# A minibinder against a Brachybacterium DUF3887 domain-containing protein

Target sequence: MSTENPHRTADPDAQLREELRFGASLCTSALESAELSGEESVAAAAHLVATADRTLHRLVASARDQDMSWTQIGALLGITRQAAQKRFSSPPRRVLAAADPPDPALVGLAAEVMDQAVAGGTELLDRIAGPHLARVLGEGGIAPVLAGVEPIFGRRLSRSAPEARVIARVTVVHAREHRERTDAVVRVSLTADGRLLGLHYDFAEPEQADSDPAAPEHRSR

Starting minibinder, 86 residues: GSYAVIAKKKFITNEGRELRGLKIFNAASEDDAYLKAKFALEYFADELRNKVDSVDAEVEVTLIDEDGNESEPRTLRFFYDFAALR

Predicted complex (target, then binder):
Amino acid sequence: MSTENPHRTADPDAQLREELRFGASLCTSALESAELSGEESVAAAAHLVATADRTLHRLVASARDQDMSWTQIGALLGITRQAAQKRFSSPPRRVLAAADPPDPALVGLAAEVMDQAVAGGTELLDRIAGPHLARVLGEGGIAPVLAGVEPIFGRRLSRSAPEARVIARVTVVHAREHRERTDAVVRVSLTADGRLLGLHYDFAEPEQADSDPAAPEHRSR
Amino acid sequence: GSYAVIAKKKFITNEGRELRGLKIFNAASEDDAYLKAKFALEYFADELRNKVDSVDAEVEVTLIDEDGNESEPRTLRFFYDFAALR
Repeated sequence: MSTENPHRTADPDAQLREELRFGASLCTSALESAELSGEESVAAAAHLVATADRTLHRLVASARDQDMSWTQIGALLGITRQAAQKRFSSPPRRVLAAADPPDPALVGLAAEVMDQAVAGGTELLDRIAGPHLARVLGEGGIAPVLAGVEPIFGRRLSRSAPEARVIARVTVVHAREHRERTDAVVRVSLTADGRLLGLHYDFAEPEQADSDPAAPEHRSR
Repeated sequence: GSYAVIAKKKFITNEGRELRGLKIFNAASEDDAYLKAKFALEYFADELRNKVDSVDAEVEVTLIDEDGNESEPRTLRFFYDFAALR
């Protein structure tokens, strides 16, 4: 789930776009490194295939709304008009079983990552960094990278309860952080065995119920 | 080679609002690093798709190789015109 902004309007494709990007990223990592286990790599590929099928159904529906004929769609897909019509008149086939719910231990670990990062400690983050990340961070560990967060966002004042989902056996945990300069969304991605794949900070839009007309301007660095 | 990647993001909206972000991750190659950095920008831009008309987006990418050597930072730039896509 990519939306932490309570004022976001409905966008039926936002989750699909997120899953395409995430799936492509996991698959490239699986092809180019040993960062993911074999099981995780196959799950990433299967998830990307399922996501691509959902995307095709959505885009065919859009093409139909724009008056593209089933004959044209069949030609593009290398199938007959009748096969295209039959396939896309039904819902997308699910290739995968529903994901398991997030493991509470991994959600807890991600919350610890978020909190240690704020406290300036690096022991946990350096310990759980995947072997590749740990090697390239070198002797300084993650501390120099974390030092770049406060100049952008300010110190953390509070954090929301973490929210999590499982994508292709990777646990993705995010939370909104209220900060001195600008609010942030923090996202932690963990392998099934608790190795850190990534740590991500992005801005968070202020809530629209706030009547402070000057709030956006004080968010600049 | 293998890399740690620091990606610093900056967005300037059509109203002049500056928004920033930071992502760290690992990558198996330089091409993998830049692809993931671009995806991080696109993810962030999606948060704004229905809020603003456009953003001028940058990501400054620093690669740290297996020996700890930092690359010169390299900036990728993109423009997202959300009004044109509606």

The site on this DUF3887 protein centred on a strand, where target L199 and Y201 formed backbone hydrogen bonds with the binder's second strand. Nearby helices offered a nonpolar surface that included target L133, V136, V145 and I152. The binder's first helix lay along a more polar face, running from target R8, R17 and R21 to T28, S29 and E32.

None of these binders was made or assayed; all structures and binding effects are predictions. Each mutant was built on, and compared with, the working design, meaning the best sequence up to that point.

## The rim at target T28 and E32

D32K yielded a binder predicted to grip the target less firmly than the starting design. Binder D32, in the first helix, had hydrogen-bonded to target T28 while lying near the like charge of target E32. Lysine might have turned that repulsion into attraction, but the mutant could not be placed on the target with confidence. Opposite charge alone was apparently not enough, and aspartate stayed.

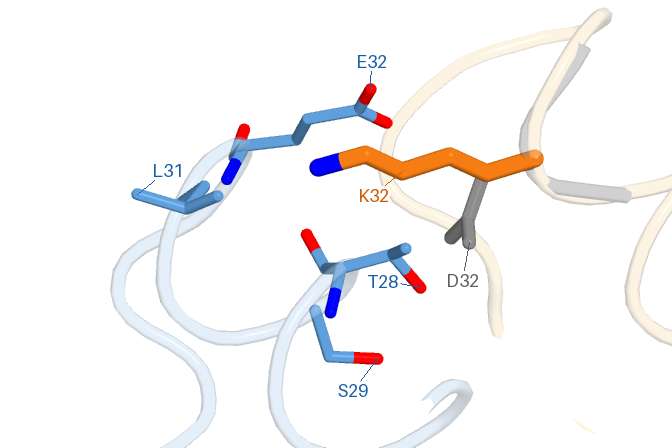
D32K laid onto the earlier design's pose, with the old side chain gray, the new one orange, and target T28, S29, L31 and E32 blue. The close-ups each come from a single predicted structure, whose polar contacts are dashed; a bond that most other predictions lack is treated as absent in the text.

Introducing D32H into the working design loosened its predicted grip. Histidine can form hydrogen bonds, but no reliable binding geometry emerged to show it taking over the bond to target T28. Both histidine and lysine are larger than aspartate, which suggested that the position favored a short side chain.

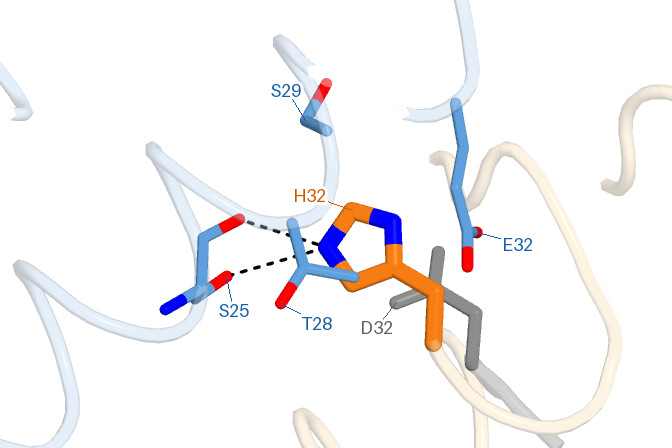
D32H with target S25, T28, S29 and E32.

The A28N mutant was expected to bind less avidly than the working design. Binder A28, in the loop before the first helix, had rested against target E32. Asparagine is bulkier and needs partners for its amide, so it may have fitted poorly where a methyl group sufficed, although its placement was too uncertain to tell. Alanine was retained.

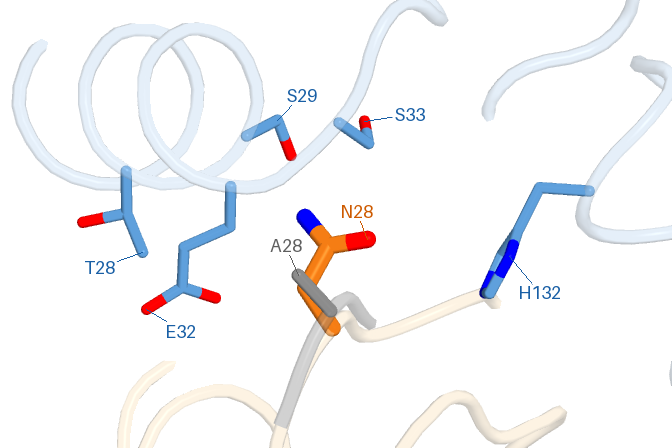
A28N with target T28, S29, E32, S33 and H132.

## The binder's strands

F25T gave a binder with a weaker computed hold than the working design, and with no dependable pose. Binder F25, in the second strand, had only grazed target L197, so direct contact hardly explained the loss. The ring may instead have supported the binder's own fold, positioning its neighbors I24 and N26 against the target.

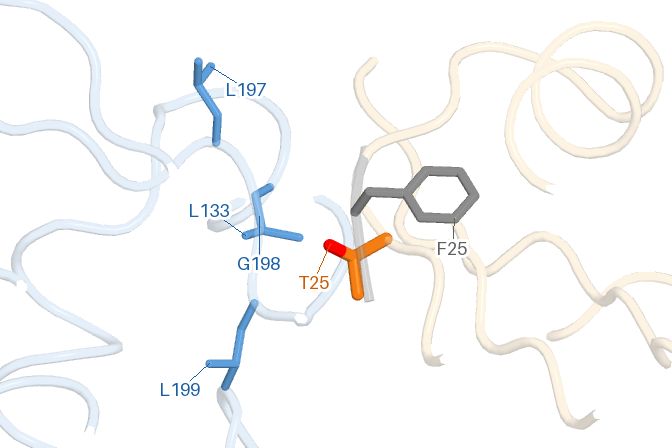
F25T laid onto the earlier design's pose, with target L133, L197, G198 and L199.

Grafting Y3S onto the working design weakened its modelled grip. Binder Y3, in the first strand, had made only glancing contact with target V136, and the serine mutant's position on the target was unresolved. As with F25, a structural role for the ring was plausible but unproven. Both aromatic residues were kept.

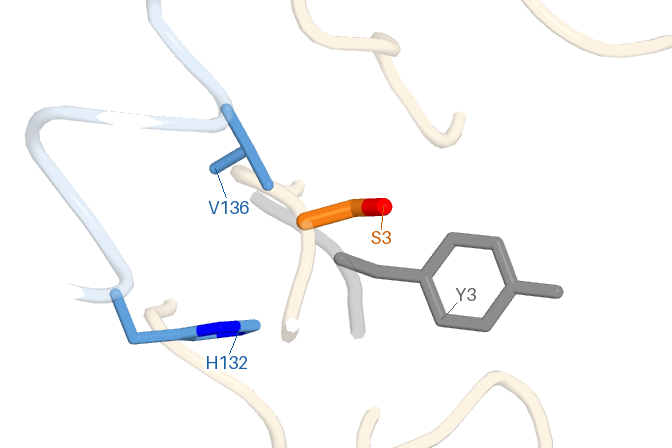
Y3S laid onto the earlier design's pose, with target H132 and V136.

The F11L mutant was predicted to bind far more avidly than the working design, and took its place. Neither phenylalanine nor leucine at this first-strand position touched the target steadily. Elsewhere, binder D32 exchanged its hydrogen bond to target T28 for simple packing, and binder D46 lost its salt bridge to target R21. These shifts did not explain the gain; leucine perhaps fitted better within the binder itself.

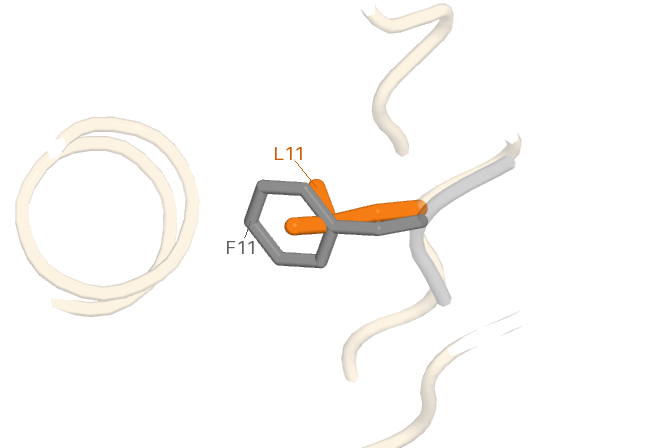
F11L, with no target residue close enough to be drawn.

## Beside target R17 and R187

R49D yielded a binder predicted to grip far less firmly than the working design, which now carried F11L. Binder R49, in the first helix, had packed against target R17 despite their shared positive charge. Aspartate offered a complementary charge, yet produced no trustworthy complex and was dropped. Arginines can associate through their flat guanidinium groups and long stems, and such packing may have outweighed the repulsion.

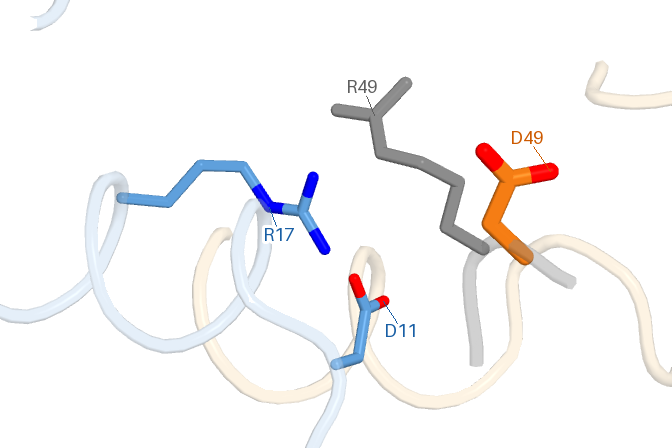
R49D with target D11 and R17.

Adding K23S to the working design greatly improved its predicted grip. Binder K23, in the second strand, had leaned on target H200 with its charge close to target R187. Serine kept the packing, added a hydrogen bond to H200 and removed the like-charge pairing, a combination that probably accounted for the gain.

The surrounding contacts also shifted. Binder A4, I6 and I24 gained packing against target H132, V136 and L133, respectively. Binder K9 lost its hydrogen bond to H200, while binder I24 and D32 lost packing against target L199 and T28. K23S was carried forward with F11L.

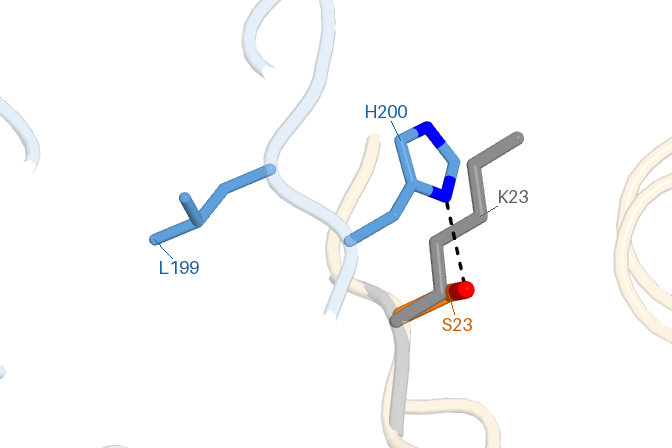
K23S with target L199 and H200.

## The periphery at target E205 and R135

The K51Q mutant was expected to bind about as well as the working design, and was not adopted. Binder K51, in a loop, had merely brushed target E205; glutamine brushed target N5 and H7 as well. The packing that binder A4, I6 and I24 had just gained disappeared, while binder E66 met target V136. The lysine's charge seemed to contribute little.

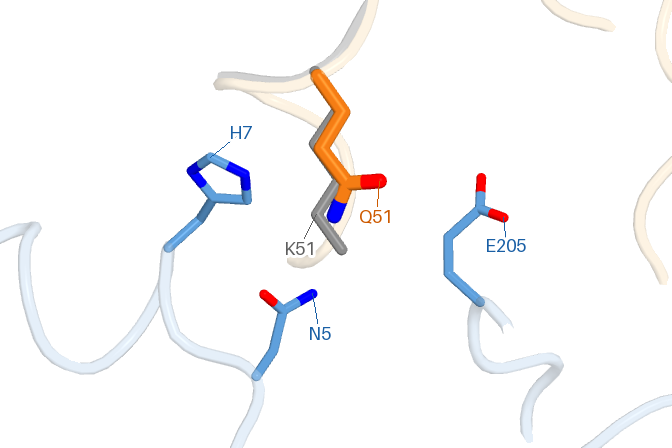
K51Q with target N5, H7 and E205.

D67E produced a binder whose computed grip roughly matched that of the working design. At this loop position, both acids lay at the limit of contact with target R135. Glutamate's extra methylene brought no salt bridge, and aspartate remained.

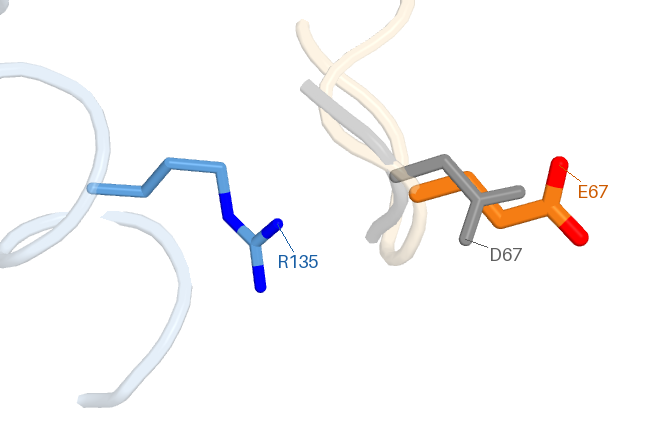
D67E with target R135.

Grafting R17K onto the working design left its predicted grip essentially unchanged. Binder R17, in the second strand, had formed a salt bridge with target E205, whereas lysine only skimmed target F203. The bridge from binder D46 to target R8 also vanished. Ion pairs exposed to water often contribute little net energy, which may explain the tolerance. Arginine was kept.

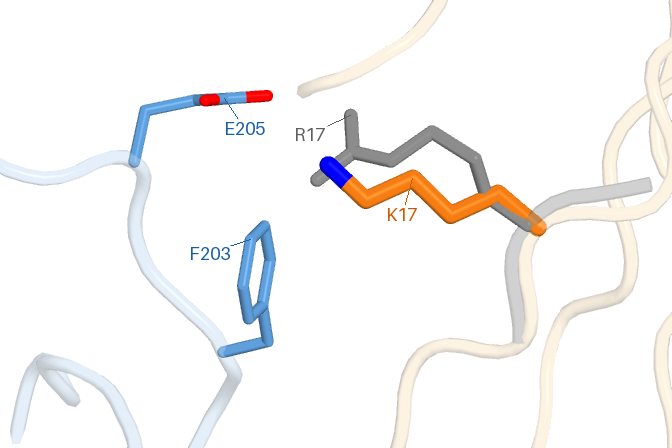
R17K with target F203 and E205.

## Along the binder's first helix

The D32S mutant was predicted to bind much as the working design did, and was set aside. Serine gave up the hydrogen bond to target T28 and formed one with target E32, formerly a like-charged neighbor. Binder I6 and Y43 lost packing against target V136 and R8, and binder N26 lost its hydrogen bond to target E35. Taken with lysine and histidine, serine suggested that small size and hydrogen bonding mattered more here than negative charge.

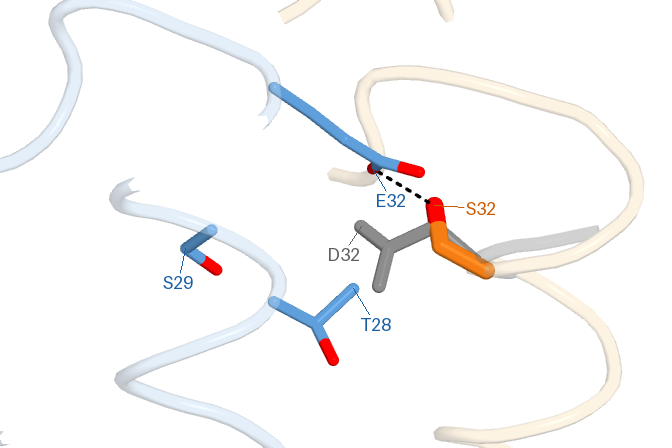
D32S with target T28, S29 and E32.

D46E yielded a binder modelled to hold the target about as firmly as the working design. Binder D46 by then formed salt bridges with target R8, R17 and R21; the longer glutamate kept those to R17 and R21. Binder A4 gained contact with target L133, and binder L22 lost contact with target G148. Either carboxylate apparently suited this arginine cluster, and aspartate stayed.

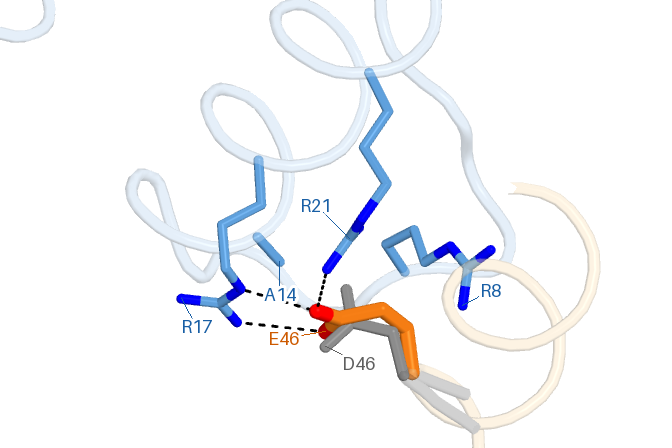
D46E with target R8, A14, R17 and R21.

## The flanks at target H132 and I152

Placing S2N in the working design made no appreciable difference to its predicted grip. Both residues, near the binder's N terminus, scarcely reached target H132, so the amide found no firm partner. Binder A4, I6 and I24 lost the same packing as in K51Q, again without evident cost. The replacement was not retained.

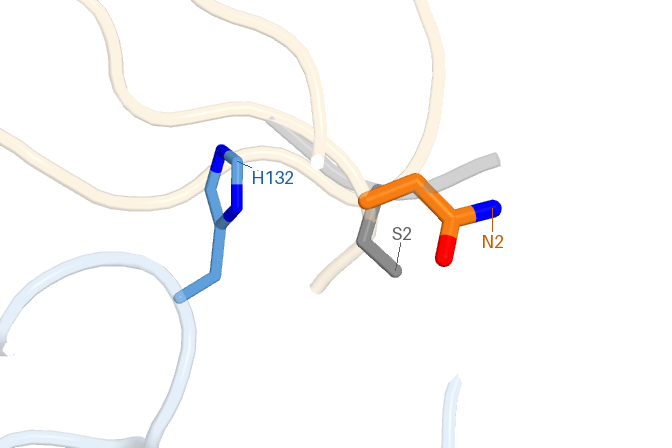
S2N with target H132.

The R20K mutant was expected to bind about as avidly as the working design, which remained unchanged. In the binder's second strand, lysine preserved both the packing against target I152 and the backbone hydrogen bond to target F203, although binder I6 lost contact with target V136. Backbone pairing needs no guanidinium group, and either long stem could presumably cover the isoleucine.

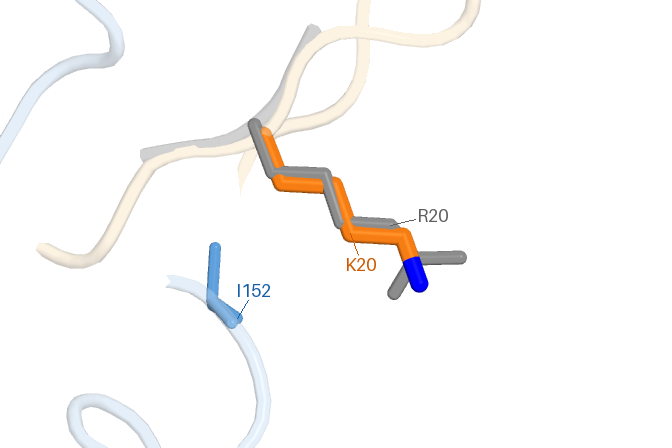
R20K with target I152.

## The interface as a whole

The best design was F11L/K23S, predicted to bind far more strongly than the start.

Its sequence: GSYAVIAKKKLITNEGRELRGLSIFNAASEDDAYLKAKFALEYFADELRNKVDSVDAEVEVTLIDEDGNESEPRTLRFFYDFAALR

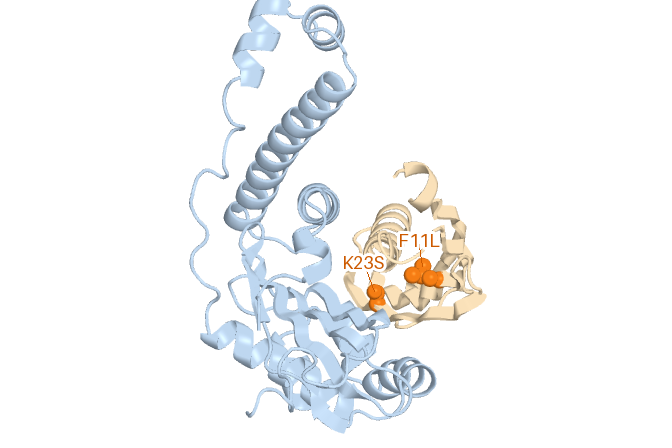
The whole final complex, with the target pale blue, the binder pale orange and the F11L/K23S side chains as orange spheres.

The predictions favored a binder whose R20, L22 and I24 paired through the backbone with target F203, Y201 and L199. Nonpolar side chains at binder positions 4, 6, 24 and 64 covered the patch around target V136, while binder F39, Y43 and F44 supplied packing from the helix, though none of these nonpolar or aromatic residues was varied. At binder position 23, a small, neutral partner for target H200 was much preferred to lysine. Arginine or lysine served at 20, a short hydrogen-bonding residue at 32, and either acid at 46. Away from direct contact, leucine was strongly favored over phenylalanine at 11.

The predictions disfavored larger side chains at binder positions 28 and 32, small polar replacements for the rings at 3 and 25, and especially aspartate in place of R49. Both charge reversals beside a like-charged target residue weakened predicted binding, so a side chain's existing packing and hydrogen bonds deserved as much attention as its charge.